The target was an HhH-GPD family protein from Candidatus Kaiserbacteria.

Target sequence, possibly a single domain: MPWRRTKDPYRILVSEVMLQQTQVSRVSKKYREFLNAYPAVRTLAKAPLADVLRVWSGLGYNRRAKFLYDAAKK

Starting nanobody, numbered sequentially rather than by an antibody scheme: QVQLQESGGGLVQPGGSLRLSCAASGSISSFLVMGWYRQDPGKGRELVALINASGGTLYAGSVKGRFTISRDNAKNTVYLEMSSLKPEDTAVYYCNALRLDPSYGLEQFWGQGTQVTVSS

Modelled complex:
């Protein structure tokens, strides 16, 4: 699992949030896609929410994407 | 160096309640995310609840509706109010916090843990 190999707190946070209420098999692909688009918290903070939700598409439970986005906007 | 200290754990009967506290040595307003994880012996840590700086919350499915996470910036403390406790909730509970470092990105901090035991 890609999230098992990292010690980066941002990447760990992303994986933990994705794994809530989503099957592991679906998370593996979306995890890589999300981190390719938003490799750091600052990159996520600058993105439009609509773009973040588009990248999140397929995972469901958009509250999780909003949670991450709002944390990053701090 | 931020230090996190958990308290409020203990032994409680099934159906009981406990309130865990996580006191930070510095301002929690600087943290993007704080939360609680728990760990059974020989297993990895499991996410329990998260709270972000905007007050948004997320819960693991196994605790949703029974646990409430909250924060008090004036006291630099995050709480986990646990109700309707089950034997399955028995674990060491760890406080976790993430702070943005301008040079290195997110820094992660852990408390030392507090034991919660739910047993009849």
């Amino acid at each position: 699992m890609p999230w098992r190999r990292t010690k980066d707190p941002y990447r760990i946070l992303v994986s933990e949030v994705m794994l809530q209420q989503t099957q592991v098999s679906r998370v593996s692909k979306k995890y890589r896609e999300f981190l390719n688009a938003y490799p750091a918290v600052r990159t996520l903070a600058k993105a439009p929410l609509a773009d973040v939700l588009r990248v999140w598409s397929g995972l469901g439970y958009n509250r999780r994407a909003k949670f991450l986005y709002d944390a990053a906007k701090k | 160096q931020v230090q996190l200290q958990e308290s409020g754990g203990g032994l409680v009967q099934p159906g009981g309640s406990l309130r865990l506290s996580c006191a930070a040595s510095g301002s929690i307003s600087s943290f993007l995310v704080m939360g609680w994880y728990r760990q059974d012996p020989g297993k990895g840590r499991e996410l329990v609840a998260l709270i972000n700086a905007s007050g948004g919350t997320l819960y693991a499915g196994s605790v949703k509706g029974r646990f409430t996470i909250s924060r008090d910036n004036a006291k630099n403390t995050v709480y986990l109010e646990m109700s309707s406790l089950k034997p399955e909730d028995t674990a060491v509970y760890y406080c976790n916090a993430l702070r943005l470092d301008p040079s290195y990105g997110l820094e992660q901090f852990w408390g030392q843990g507090t034991q919660v035991t739910v047993s009849s």

All structures and outcomes here came from computational predictions of the binding interface, and none was measured.

The first mutant changed binder leucine 58 to arginine in CDR2 and gave a large predicted loss. Leu58 had rested against the target's Val17, Arg64 and Phe67, whereas the mutant could not be placed reliably. A long, positive side chain probably suited neither the two hydrophobic neighbours nor the like charge of Arg64.

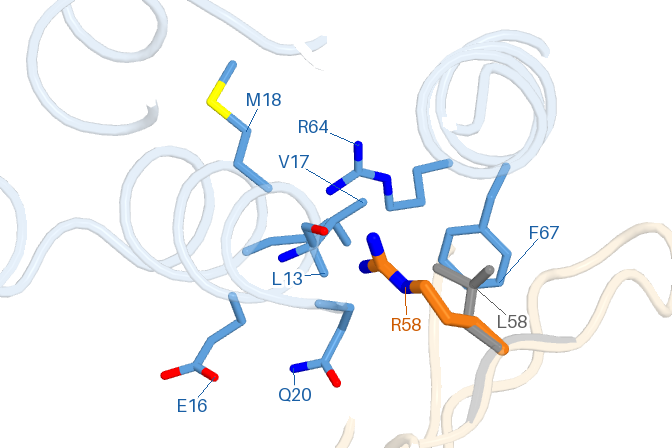
Leucine 58 to arginine, overlaid on the earlier pose, with the old side chain gray, the new one orange and target residues including Val17, Arg64 and Phe67 blue. Here and below, any dashes link polar atoms that lie close in one sampled model; the text follows the consensus of the predictions, so the two can differ.

Tyrosine 59 to alanine in CDR2 was paired with proline 102 to tryptophan in CDR3, and the modelled interaction became much weaker. Tyr59 had only grazed target Gln20, and Pro102 target Arg42, yet no dependable binding arrangement remained. Such light contacts did not explain the loss, though either swap might have disturbed the shape of its loop.

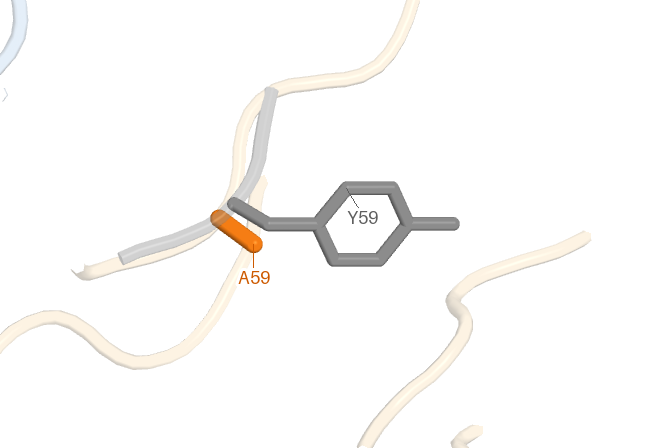
Tyrosine 59 to alanine, with no target residue near enough to draw.

Swapping leucine 106 to arginine in CDR3 made the design underperform badly in silico. Leu106 had covered a largely nonpolar patch formed by the target's Pro9, Tyr10 and Val41. With arginine the docking became uncertain, plausibly because that patch offered little to compensate a charged group for leaving water.

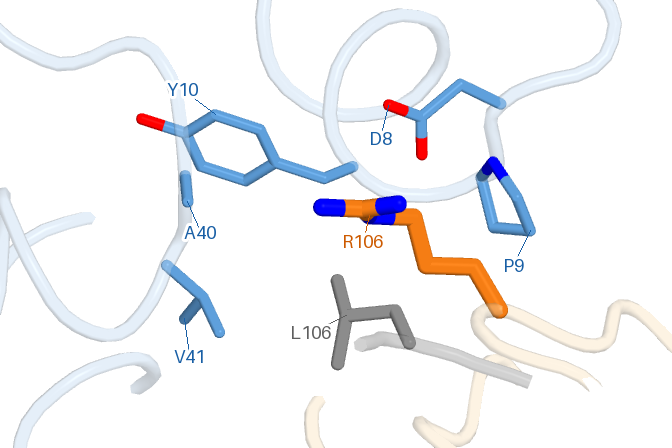
Leucine 106 to arginine beside target Pro9, Tyr10 and Val41.

Leucine 98 to lysine, also in CDR3, brought a predicted gain and was carried forward in the best design so far. Both side chains lay against target Leu13, as the hydrocarbon stem of lysine allows, and the binder's framework Tyr37 gained a hydrogen bond to target Glu16. The positive amine may have suited the neighbourhood of that acidic residue, although no direct salt bridge appeared.

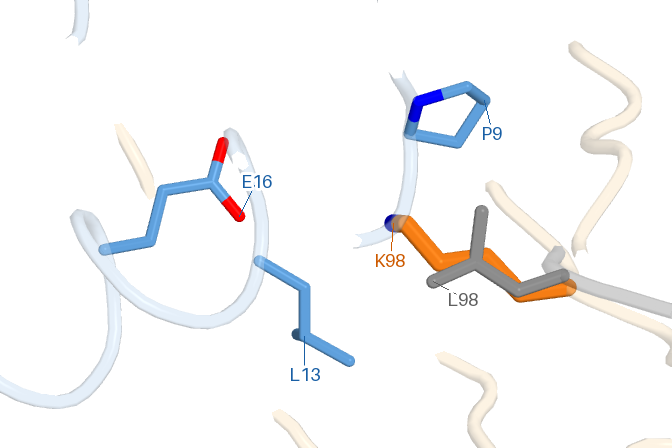
Leucine 98 to lysine with target Pro9, Leu13 and Glu16.

Two CDR2 swaps, leucine 50 to phenylalanine and tyrosine 59 to leucine, together produced a large predicted loss against the Lys98 design. Leu50 had leaned on target Phe67, while Tyr59 had just brushed target Gln20. The mutant had no trustworthy placement. A larger ring might have crowded Phe67, but both mutants lacking Tyr59 had fared poorly, so neither swap could be singled out.

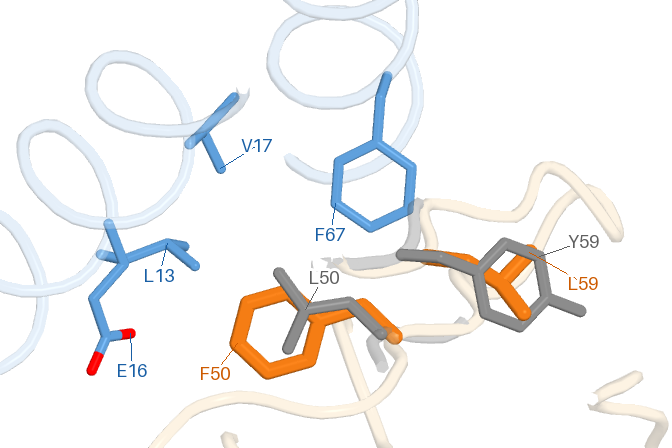
Leucine 50 to phenylalanine and tyrosine 59 to leucine, with target Leu13, Glu16, Val17 and Phe67.

Changing leucine 106 to methionine left the modelled interaction about as strong as before, and the swap was set aside. Met106 covered the same target residues, Pro9, Tyr10 and Val41, and binder Leu32 picked up a contact with target Lys74. This patch appeared to accept a flexible hydrophobic side chain where it had not accepted a charged one.

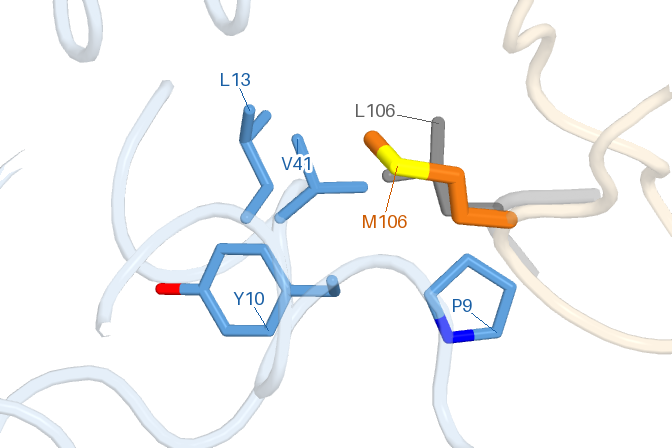
Leucine 106 to methionine near target Pro9, Tyr10, Leu13 and Val41.

In CDR1, serine 30 to leucine made no appreciable difference in silico and was not kept. Neither residue held a lasting contact with the target, so the added hydrophobic surface presumably had nothing to bury itself against.

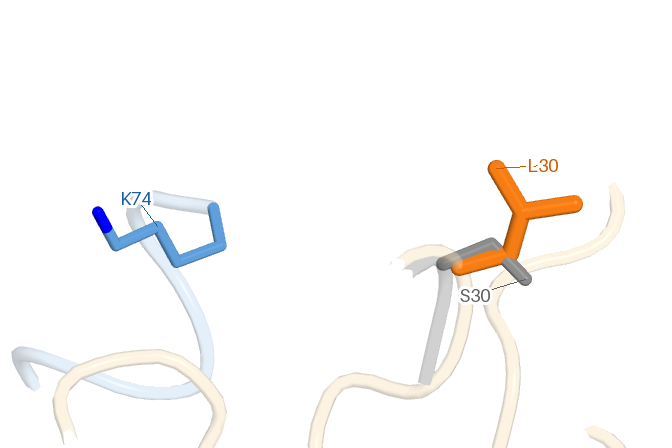
Serine 30 to leucine, shown with target Lys74.

The neighbouring swap, serine 29 to aspartate, came out level with the best design so far and was not adopted. Ser29 had no persistent contact in that design, whereas Asp29 made a backbone hydrogen bond with target Lys74. Serine had made such a bond in the starting design, which suggested that it did not depend on an acidic side chain.

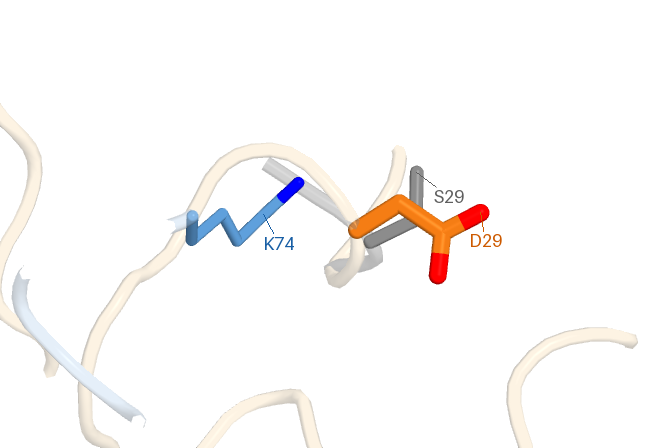
Serine 29 to aspartate next to target Lys74.

Combining leucine 32 to aspartate in CDR1 with isoleucine 51 to valine in CDR2 greatly weakened the modelled interaction. Leu32 had sat against target Ala71, and Ile51 had made only glancing contact with target Phe67. The prediction no longer settled on a convincing complex. Placing a carboxylate against the methyl group of alanine was a plausible cost, but its effect could not be separated from that of shortening residue 51.

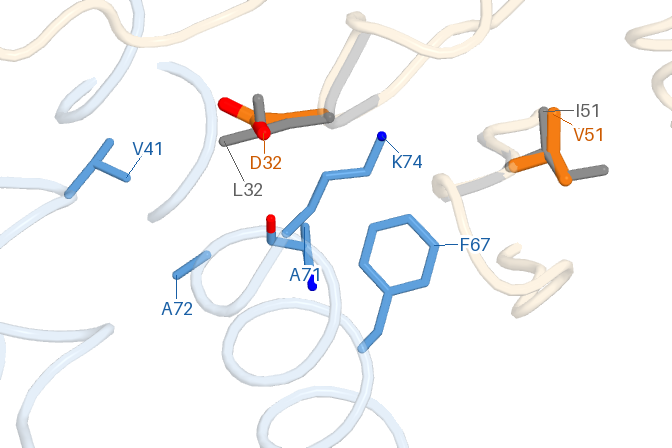
Leucine 32 to aspartate and isoleucine 51 to valine, overlaid on the earlier pose, with target residues including Phe67, Ala71 and Lys74.

A mutant carrying leucine 58 to isoleucine and leucine 106 to isoleucine showed neither a predicted gain nor a loss, so both leucines stayed. Ile58 retained the target's Arg64 and Phe67 and traded Val17 for Gln20, while Ile106 still met Pro9, Tyr10 and Val41. A backbone hydrogen bond between binder Pro102 and target Arg42 disappeared. At least in combination, the two sites seemed to tolerate different branching when size and hydrophobicity were preserved.

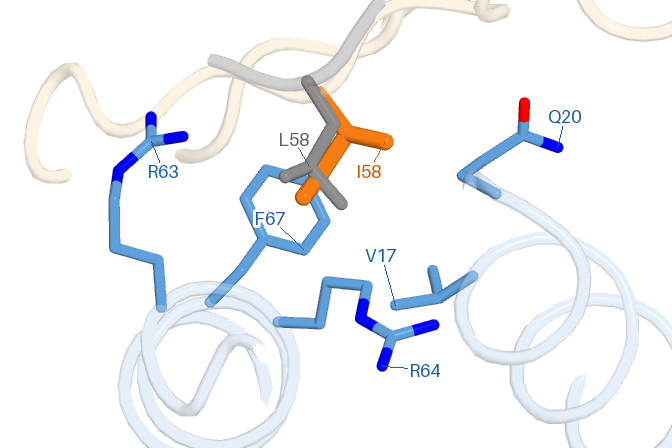
Leucine 58 to isoleucine among target Val17, Gln20, Arg64 and Phe67.

With glycine 56 to glutamine in CDR2, the mutant outperformed the best design so far in silico, and Gln56 was carried forward alongside Lys98. Glycine, which has no side chain, had scarcely reached target Phe67. Glutamine lay against both Phe67 and Asp70 of the target and hydrogen bonded to Asp70. Its length and amide group probably let it serve an aromatic and an acidic neighbour at once, outweighing the loss of the backbone bond from binder Pro102 to target Arg42.

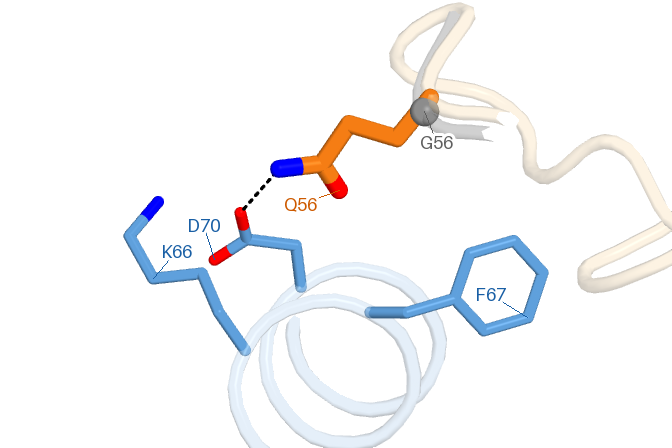
Glycine 56 to glutamine with target Lys66, Phe67 and Asp70.

Asparagine 52 to threonine, in the same loop, caused a large predicted loss. Asn52 had hydrogen bonded to the backbone of target Phe67 and nestled against Phe67 and Ala71, while the mutant's position on the target was uncertain. Threonine is polar too, but its shorter, branched side chain probably could not reproduce the geometry of that bond.

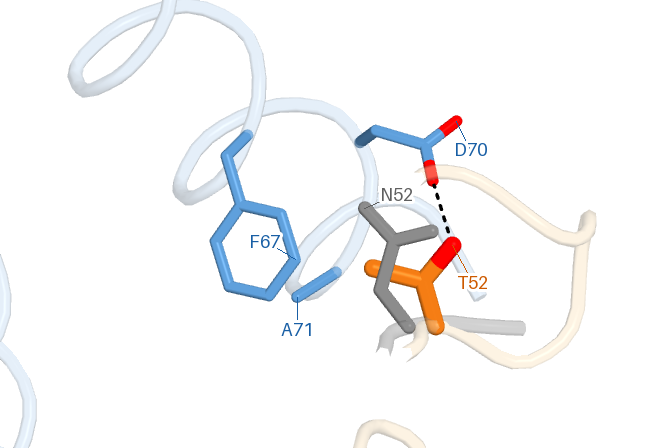
Asparagine 52 to threonine near target Phe67, Asp70 and Ala71.

The next mutant joined leucine 58 to asparagine with glutamine 108 to phenylalanine in CDR3, and it underperformed by a wide margin in silico. Leu58 had contacted the target's Val17, Arg64 and Phe67, and Gln108 its Pro9, but no reliable complex emerged after the swaps. A polar residue at 58 may have given up useful hydrophobic packing, although the new ring at 108 could also have contributed.

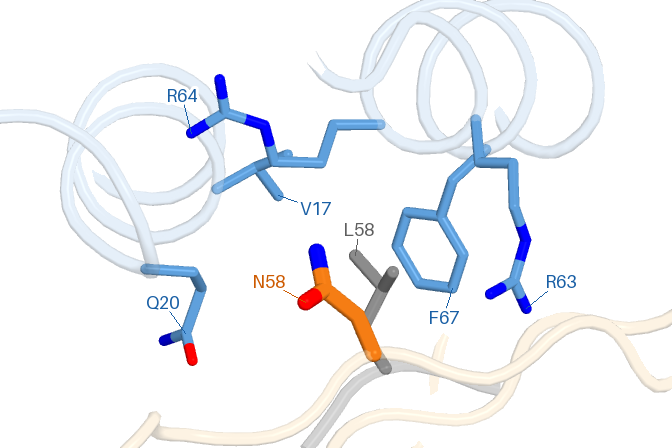
Leucine 58 to asparagine beside target Val17, Gln20, Arg64 and Phe67.

When leucine 58 to phenylalanine was tried alone, the modelled interaction got far weaker. Phe58 still touched the target's Val17, Arg64 and Phe67 and even added Gln20, so the contacts did not account for the result. Taken with the arginine, isoleucine and asparagine mutants, it suggested that this site needed a medium-sized aliphatic shape as well as hydrophobicity.

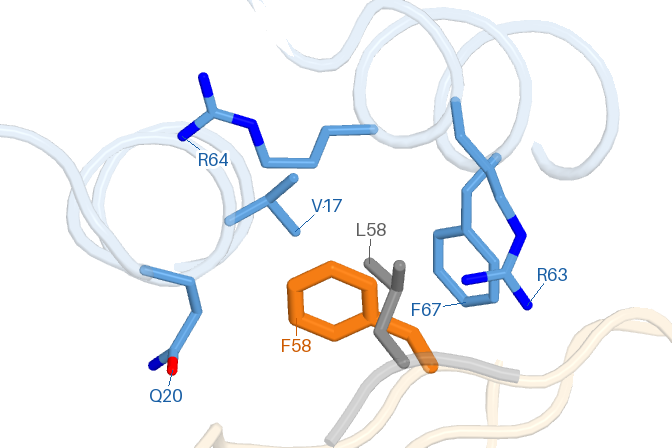
Leucine 58 to phenylalanine with target Val17, Gln20, Arg64 and Phe67.

Glutamine 56 to serine led to a predicted loss, and glutamine was retained. Ser56 only skimmed target Phe67 and had neither the packing nor the hydrogen bond with target Asp70. Serine can donate a hydrogen bond, but like glycine it apparently lacked the reach needed here.

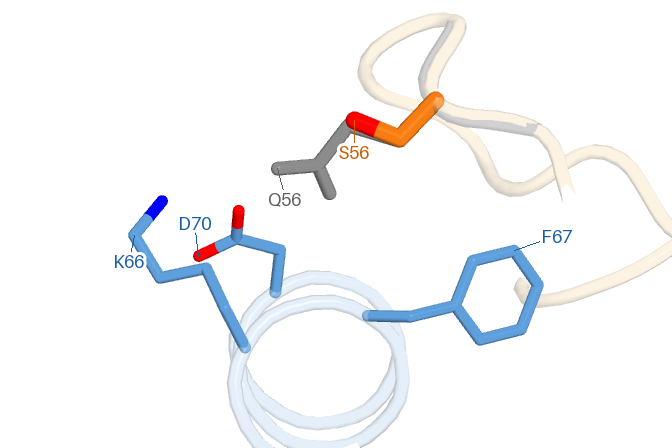
Glutamine 56 to serine near target Lys66, Phe67 and Asp70.

Leucine 32 to valine together with leucine 106 to methionine strengthened the modelled interaction, and both swaps entered the best design so far. Val32 touched target Lys74 as well as Ala71, while Met106 kept target Pro9 and Tyr10 and exchanged Val41 for Leu13. Elsewhere, binder Val33 gained target Leu13, binder Leu47 gained target Glu16, and binder Leu100 shifted from target Arg42 to Val41. Binder Asn52 lost its contact with Ala71. The interface seemed to have resettled broadly. Methionine alone had been neutral in an earlier design, which hinted at a role for valine or for the combination, but valine was never tested alone.

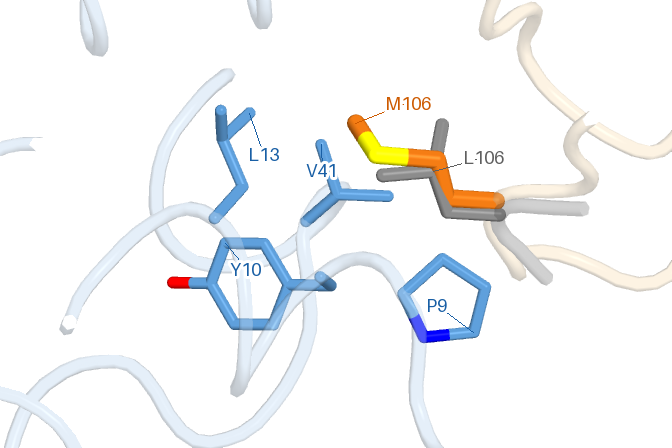
Leucine 106 to methionine among target Pro9, Tyr10, Leu13 and Val41.

Returning valine 32 to leucine while changing asparagine 52 to threonine gave a mutant that underperformed in silico, and neither swap was kept. Leu32 touched target Ala71 and Lys74 just as valine had. Thr52 lay against target Phe67 and Ala71 but lacked the bond to the Phe67 backbone, bonding instead to target Asp70, as binder Ser54 now did too. Binder Gln56 lost both its Asp70 bond and its Phe67 contact. The binder's Val33 also left target Leu13, while its Lys98 and Leu100 gained target Pro9 and Arg42, respectively. The new hydrogen bonds may have displaced a better arrangement, consistent with the earlier threonine mutant, though the loss could not be assigned to one swap.

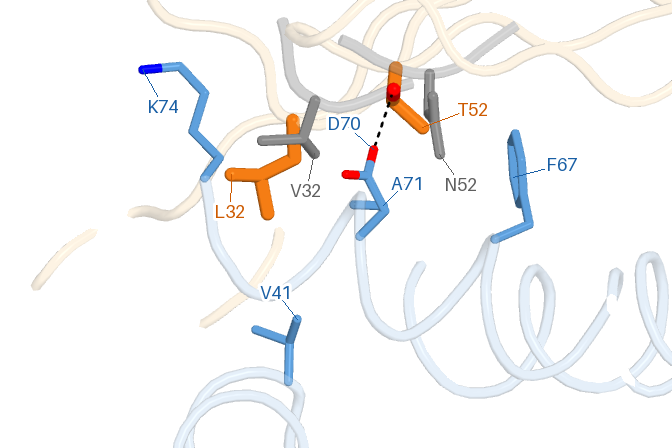
Asparagine 52 to threonine and valine 32 to leucine, with target Phe67, Asp70, Ala71 and Lys74.

The best design overall carried Val32, Gln56, Lys98 and Met106. It showed a large predicted gain over the start, with moderate confidence in its modelled interface.

Final nanobody sequence: QVQLQESGGGLVQPGGSLRLSCAASGSISSFVVMGWYRQDPGKGRELVALINASGQTLYAGSVKGRFTISRDNAKNTVYLEMSSLKPEDTAVYYCNAKRLDPSYGMEQFWGQGTQVTVSS

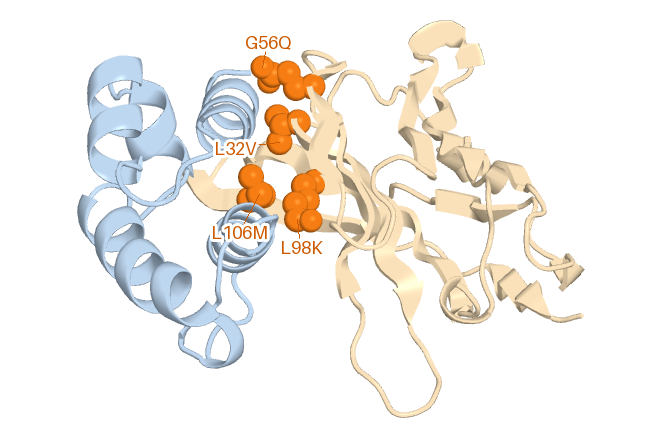
The whole final complex, with the target pale blue, the binder pale orange and the side chains that differ from the start as orange spheres.

The predictions favored a binder that surrounded target Phe67 with Val33, Leu50, Asn52, Gln56 and Leu58. Within that group, position 58 did best with a medium aliphatic side chain, 52 with asparagine bonding to the target backbone, and 56 with a donor long enough to reach target Asp70. Binder Lys98 was preferred to leucine beside target Leu13, accompanied by a bond from binder Tyr37 to target Glu16. Nonpolar side chains suited binder position 106, against target Pro9 and Tyr10, and position 32, against target Ala71, with methionine and valine the best pair tried. The predictions argued against arginine at 58 or 106, phenylalanine at 58, threonine at 52 and very short residues at 56. Aspartate at 32, asparagine at 58, phenylalanine at 50 or 108, and replacement of Ile51, Tyr59 or Pro102 were less certain liabilities, since each was seen only in a paired swap.